Mutating a nanobody against a LuxR-type helix-turn-helix protein

The target is an HTH luxR-type domain-containing protein from a Cytophagales bacterium.

Target sequence: MAYFRGKKEAGAALSNLSERELEIIKEIAVGGSSVDIAERLHLSAHTVRTHRRNILHKLGIKNTAELIHTAMENGWI

Starting nanobody binder, numbered sequentially along the chain: EVQLVESGGGLVQPGGSLRLSCAASGVTGPVLVMGWFRQAPGKGREFVATHLSTDDGGRTNYADSVKGRFTISRDNAGNSVYLQMNSLRAEDTAVYYCLFAVELNGDEDDVRAYWGQGTQVTVSS

All structures and outcomes here are computed predictions, with no experiment behind them.

1. Does Asp110Asn, in the binder's CDR3, damage the interface? No, predicted binding improves. Asp110 hydrogen-bonds to the backbone of target Ser34, whereas the neutral Asn110 bonds to the backbone of target Gly32 and rests against that residue. The pose shifts, bringing binder Ala113 into a backbone bond with target Ala29 but breaking the salt bridge from binder Arg59 to target Glu66. The gain may reflect this wider rearrangement, and the mutant becomes the incumbent.

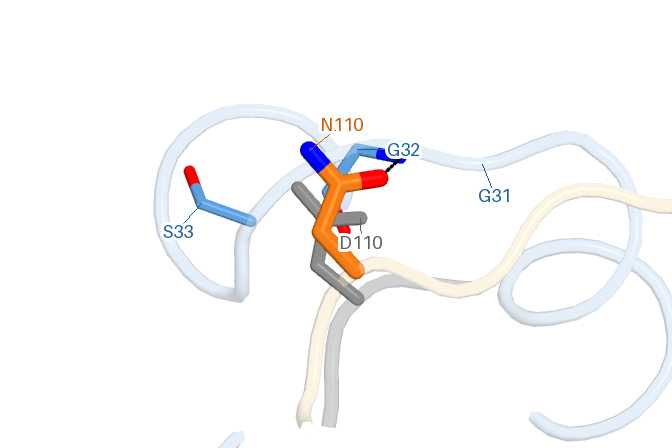
Asp110Asn near target Gly31, Gly32 and Ser33, with the old binder laid onto the new pose, the old side chain gray, the new one orange and target residues blue. Each close-up shows one of several predicted models, with close polar atoms joined by dashes; the text goes by what most predictions agree on, which may be fewer bonds.

2. Does Gly35Phe/Arg112Asn improve the fit? No, predicted binding worsens sharply. In CDR1, Phe35 presses on target His69 and Met72, where glycine only grazed Met72. In CDR3, Asn112 trades arginine's packing on target Val30 and Gly31 for a bond to the Gly32 backbone. The pose moves, and binder Val33 and Thr50 lose target Met72. The ring may crowd them out, but either mutation could be responsible.

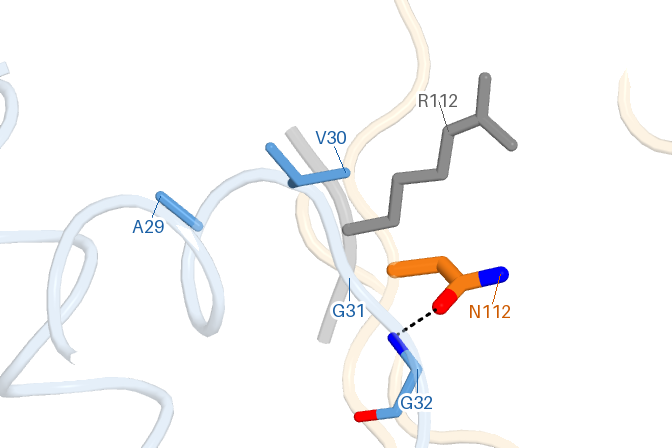
Arg112Asn beside target Ala29, Val30, Gly31 and Gly32.

3. How does binding shift, if at all, with Val111His? It shifts downward in the prediction. Valine in CDR3 lies against target Thr64 and Ile68. Histidine keeps Ile68, reaches Gly31 and bonds to the Ile28 backbone, while its main chain pairs with target Gly32. However, binder Asn110 loses target Gly32 and binder Arg112 loses target Val30, so disturbing the neighbors may cost more than the ring adds.

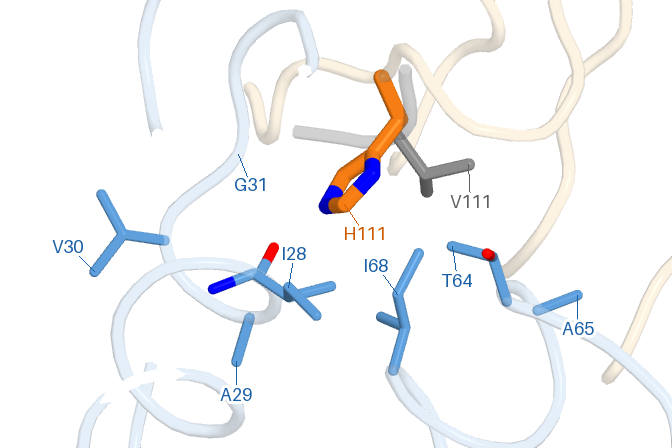
Val111His among target Ile28, Gly31, Thr64 and Ile68.

4. Does Gly35Phe/Val111Ile make the binder less sticky? Yes, it is predicted to be less sticky. Isoleucine keeps valine's contacts and adds target Ala65. Phe35 again settles on target His69 and Met72, and again binder Val33 and Thr50 lose Met72, with Thr50 also losing its bond to His69. The repetition points to crowding by phenylalanine, although it is never tested alone.

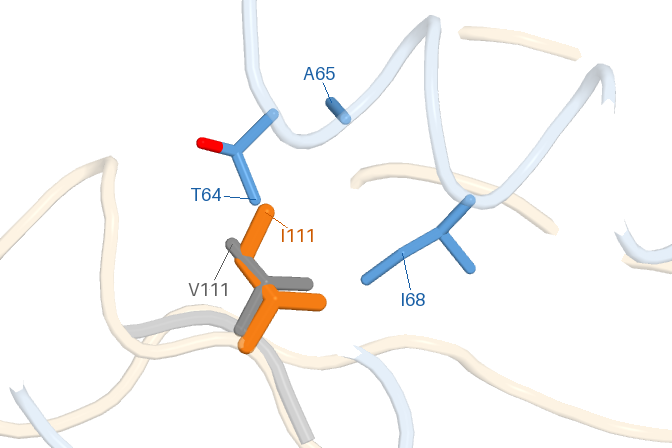
Val111Ile beside target Thr64, Ala65 and Ile68.

5. Is Asp109Arg/Val111His beneficial, detrimental or neutral? It is predicted to be beneficial, and becomes the incumbent. In CDR3, Arg109 keeps aspartate's packing on target Arg52 but gives up hydrogen bonds to Arg52 and Thr64. In a shifted pose, His111 touches target Ala29, Gly31, Thr64 and Ile68, bonding to the Ala29 and Gly32 backbones. Since histidine alone fared worse, Arg109 may let it seat differently. Arginine's own contacts do not explain the gain.

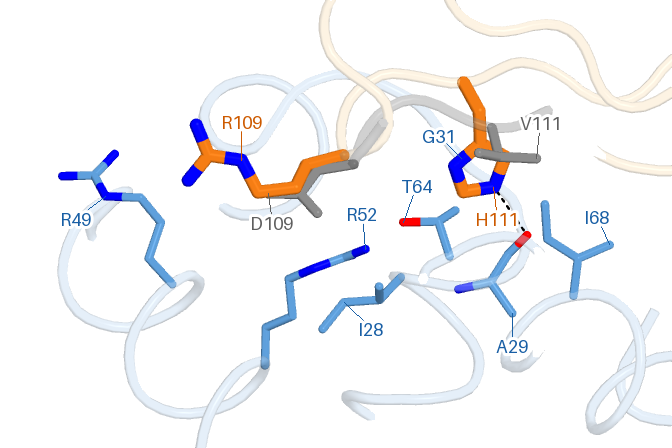
Asp109Arg/Val111His with target Ala29, Gly31, Arg49, Arg52, Thr64 and Ile68.

6. Does Glu108Pro/Asn110Asp harm the interface? Yes, predicted binding suffers. Pro108 in CDR3 preserves a main-chain bond to target Thr64 but loses glutamate's packing there. Asp110 leaves target Ser33, which asparagine touches and bonds to, for hydrogen bonds with Ser34. The result agrees with round 1's preference for asparagine, though proline's rigidity could also contribute.

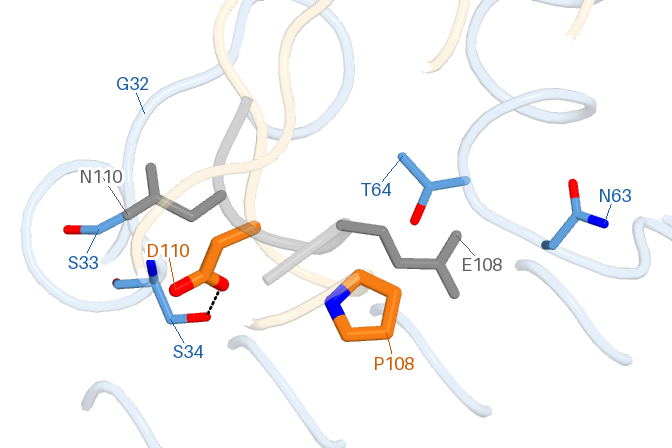
Glu108Pro/Asn110Asp near target Ser33, Ser34 and Thr64.

7. Does Arg109Pro make the surfaces more complementary? No, modelled binding worsens. Arginine lies against target Arg52, while proline only brushes Gly32, Arg52 and Thr64. Binder Glu108 also loses its packing and backbone bond with target Thr64, suggesting that proline's constrained backbone bends the loop unfavorably.

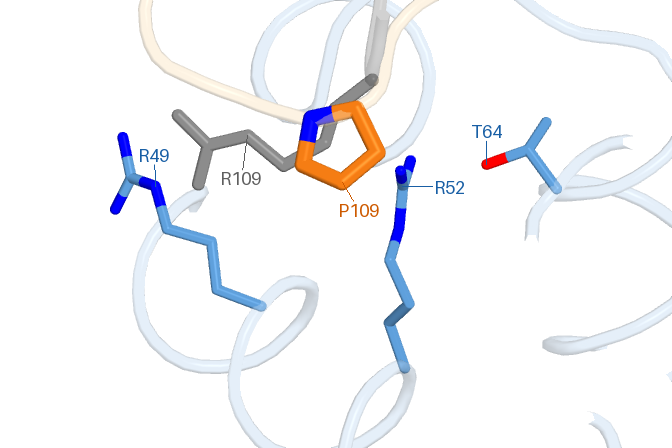
Arg109Pro near target Arg49, Arg52 and Thr64.

8. Which way, if any, does Ala113Leu move binding? Predicted binding moves upward, making this the incumbent. Alanine at this CDR3 position has no stable contact, while leucine reaches target Val30 and Ile77. Covering these nonpolar side chains probably outweighs the packing lost between binder Glu108 and target Thr64.

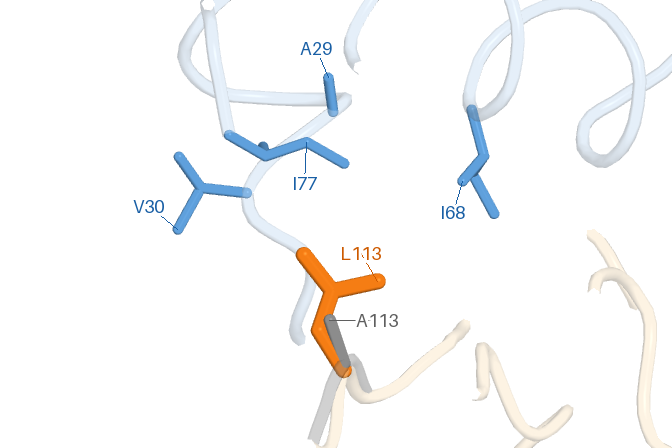
Ala113Leu beside target Val30 and Ile77.

9. With Asn110Arg, does the binder hold the target less tightly? Yes, its predicted grip is weaker. In the incumbent, Asn110 rests on target Ser33 and hydrogen-bonds to the backbone and side chain of Ser34. Arginine merely skims Ser34, and its long, charged side chain seems poorly suited to this short-range polar site.

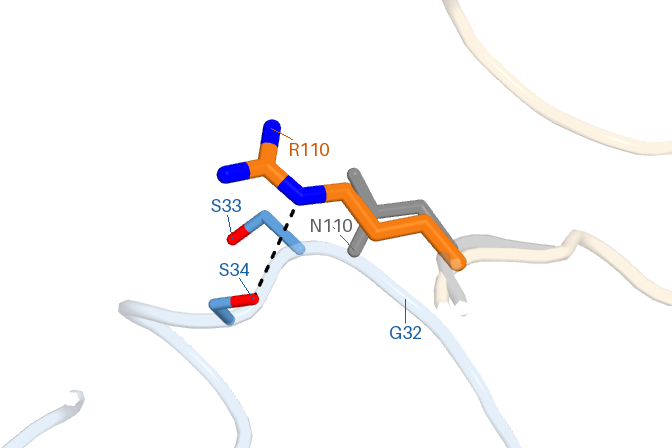
Asn110Arg near target Gly32, Ser33 and Ser34.

10. Does Asp55Trp help, hurt or make no difference? It is predicted to be roughly neutral, and the incumbent stays. Neither residue at this CDR2 position makes lasting contact with the target, so the large ring probably has nothing to cover.

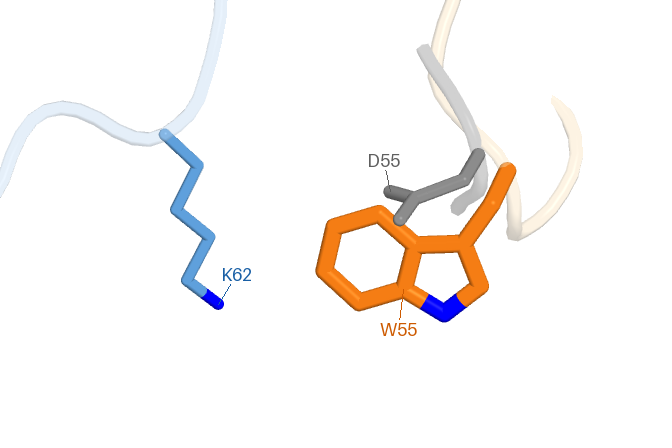
Asp55Trp with target Lys62.

11. Does Arg109Gly/His111Asn damage the interface? Yes, predicted binding suffers badly. Glycine gives up arginine's packing on target Arg52. Asn111 keeps the main-chain bond to target Gly32 and bonds to the Ile28 backbone instead of Ala29, but loses the ring's packing on Ala29, Gly31, Thr64 and Ile68. Binder Leu113 also slips off target Ile77. Lost packing is a plausible cause, though the blame cannot be divided.

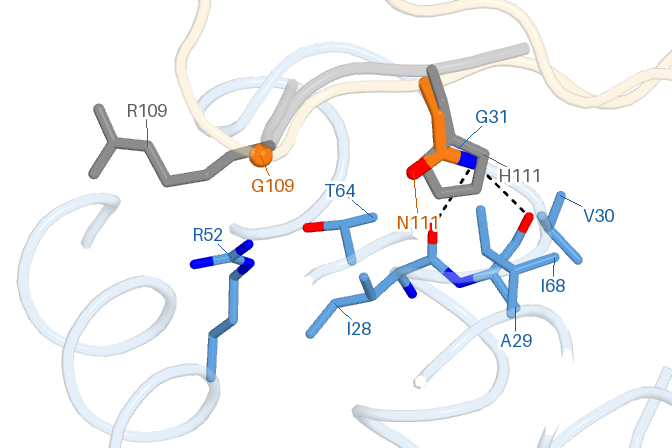
Arg109Gly/His111Asn with target Ile28, Ala29, Gly31, Arg52, Thr64 and Ile68.

12. Does Asp56Trp/Arg109Met give a better fit? No, computed binding is far worse. Trp56 in CDR2 reaches target Lys62 and Asn63, where aspartate had no steady contact. Met109 lies against target Arg49 and Arg52, removing the positive charge that sat near Arg49. Both changes look helpful, and although binder Phe47 and Asn61 lose their packing on target His69, the contacts do not explain so large a drop.

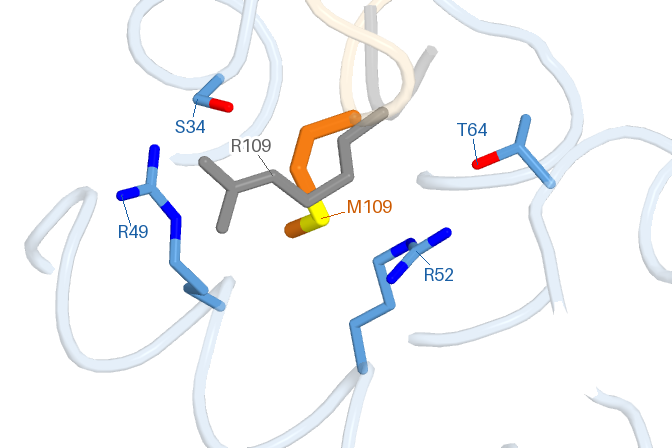
Arg109Met near target Arg49, Arg52 and Thr64.

13. How does binding respond to Leu113Tyr? It hardly shifts in the prediction, so leucine stays. Tyrosine keeps target Val30 and Ile77, adds Ile68 and bonds to the Ala29 backbone, while binder Leu52 loses target His69. Covering the nonpolar patch appears to be what counts, and either side chain manages it.

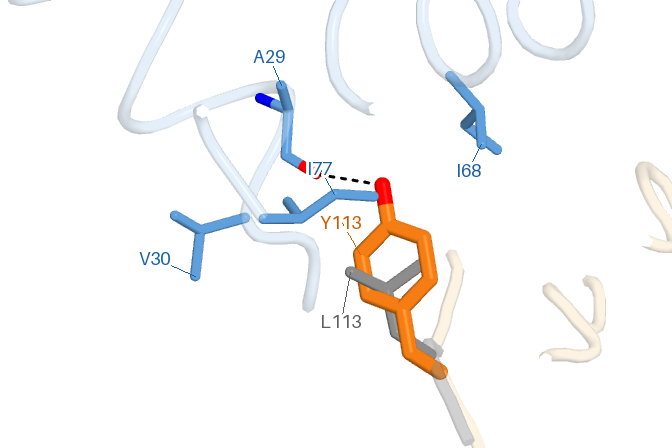
Leu113Tyr among target Ala29, Val30, Ile68 and Ile77.

14. Is the binder less sticky with Thr50Ile? No, it is predicted to be about equally sticky, and threonine stays. In CDR2, isoleucine keeps the contact with target Met72 and replaces threonine's hydrogen bond to His69 with packing. Binder Arg59 and Asn61 now bond to that histidine, which may compensate.

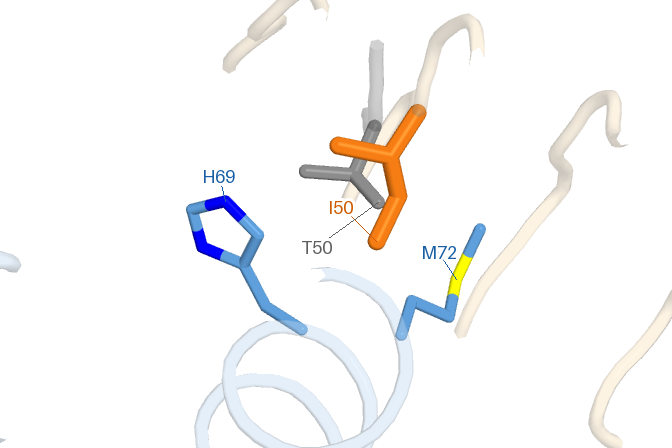
Thr50Ile beside target His69 and Met72.

15. Is Asn110Gly a gain, a loss or neither? The prediction is about neutral, leaving the incumbent in place. Glycine only grazes target Gly32 and Ser33, giving up the bonds to Ser34, and binder Glu108 loses its backbone bond to target Thr64. Asparagine's bonds thus look dispensable, and the earlier aspartate and arginine results may owe more to charge or fit.

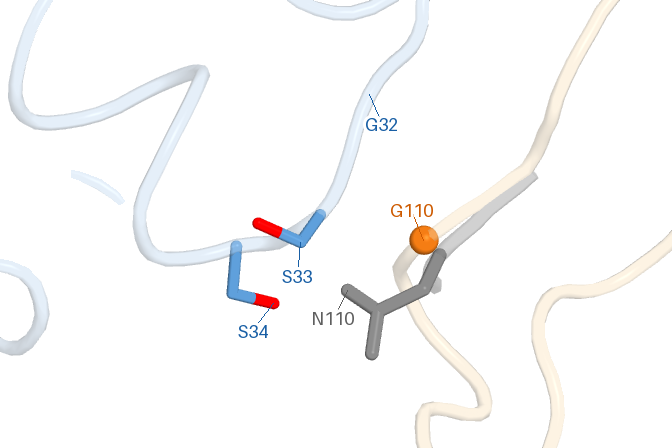
Asn110Gly near target Gly32, Ser33 and Ser34.

16. Does Arg109Asp/Leu113Pro harm the interface? Yes, predicted binding falls steeply. Asp109 replaces a like-charge pairing near target Arg49 with a salt bridge to Arg52 and a bond to Thr64. Pro113 keeps target Val30 but loses Ile77. Binder His111 moves from target Ala29 to Ile28, as in round 3, which also had Asp109. That reseating, the proline or both may outweigh the salt bridge.

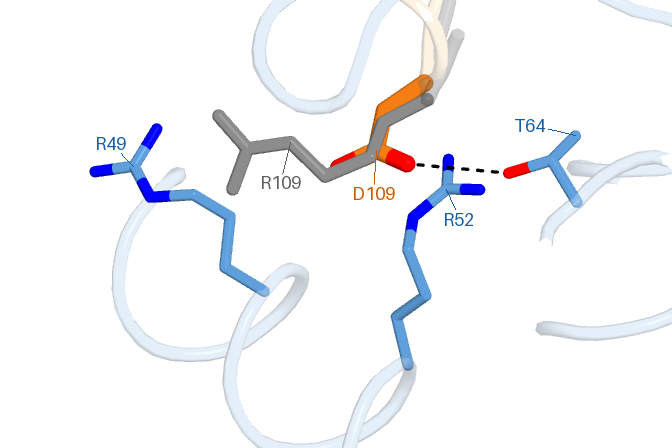
Arg109Asp near target Arg49, Arg52 and Thr64.

17. Does Ser53Arg/Glu108Arg improve complementarity? No, predicted binding is much worse. In CDR2, serine brushes target Ala65 and arginine finds no stable partner. Arg108 loses glutamate's salt bridge to target Arg52 and keeps only its main-chain bond to Thr64. Repulsion from Arg52 is plausible, but binder Arg53 may share the blame.

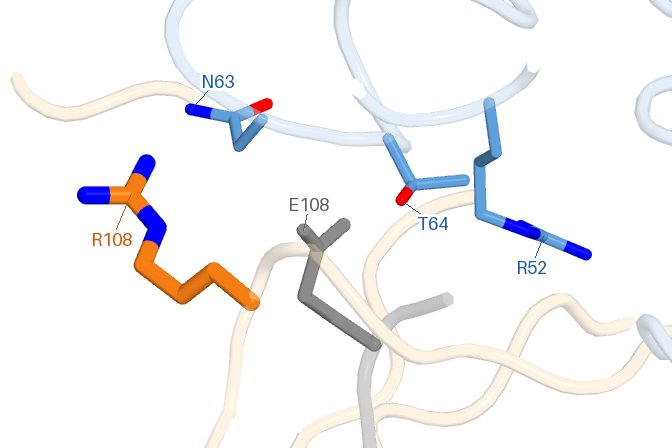
Glu108Arg near target Arg52, Asn63 and Thr64.

18. Does binding shift with Glu108Ala? Not appreciably in the prediction, so glutamate stays. Alanine loses the salt bridge to target Arg52 and the side-chain bonding to Thr64, keeping the main-chain bond. Losing those side-chain interactions is therefore unlikely by itself to explain round 17.

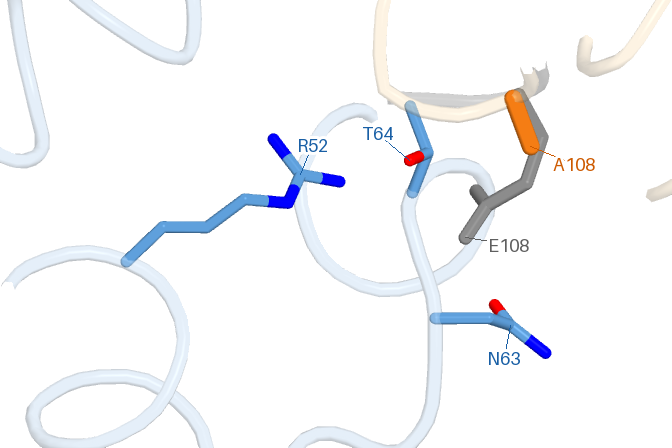
Glu108Ala near target Arg52, Asn63 and Thr64.

The best design is the incumbent from round 8, Asp109Arg/Asp110Asn/Val111His/Ala113Leu, with a confidently modelled interface and far better predicted binding than the start.

Final sequence: EVQLVESGGGLVQPGGSLRLSCAASGVTGPVLVMGWFRQAPGKGREFVATHLSTDDGGRTNYADSVKGRFTISRDNAGNSVYLQMNSLRAEDTAVYYCLFAVELNGDERNHRLYWGQGTQVTVSS

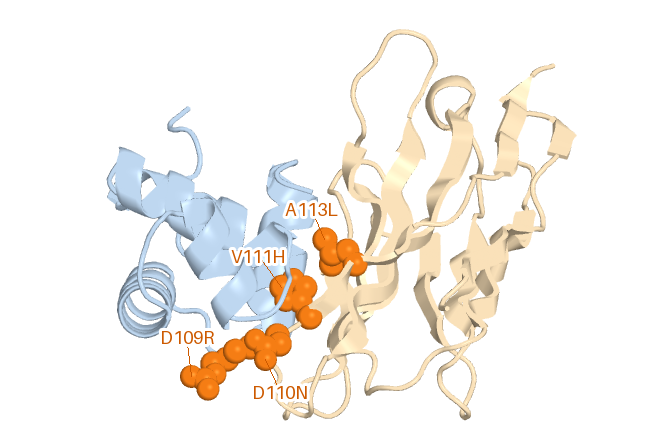
The final complex, with the target pale blue, the binder pale orange and side chains that differ from the start as orange spheres.

What does this target want? The predictions favor a CDR3 that follows the target backbone from Ala29 to Ser34 and covers the nearby nonpolar surface. Binder His111 does both, but is favored only alongside Arg109, despite the nearby target arginines. Binder position 113 needs a sizable hydrophobic side chain, leucine or tyrosine, on target Val30 and Ile77. Position 110 suits something small and uncharged, and position 108 accepts glutamate or alanine.

On the target helix spanning Thr64 to Glu73, the models retain packing from binder Leu32, Val33, Phe37, Phe47, Leu52 and either threonine or isoleucine at 50, with binder Arg59 paired to target Glu66. These contacts are mostly untested by mutation.

The predictions argue against proline at binder position 109 and charge at 110. Less certainly, since they appear only in pairs, they disfavor phenylalanine at 35, proline at 108 or 113, arginine at 53 or 108, tryptophan at 56 and asparagine at 111 or 112. No replacement for Arg109 matches the incumbent, even one that adds a salt bridge.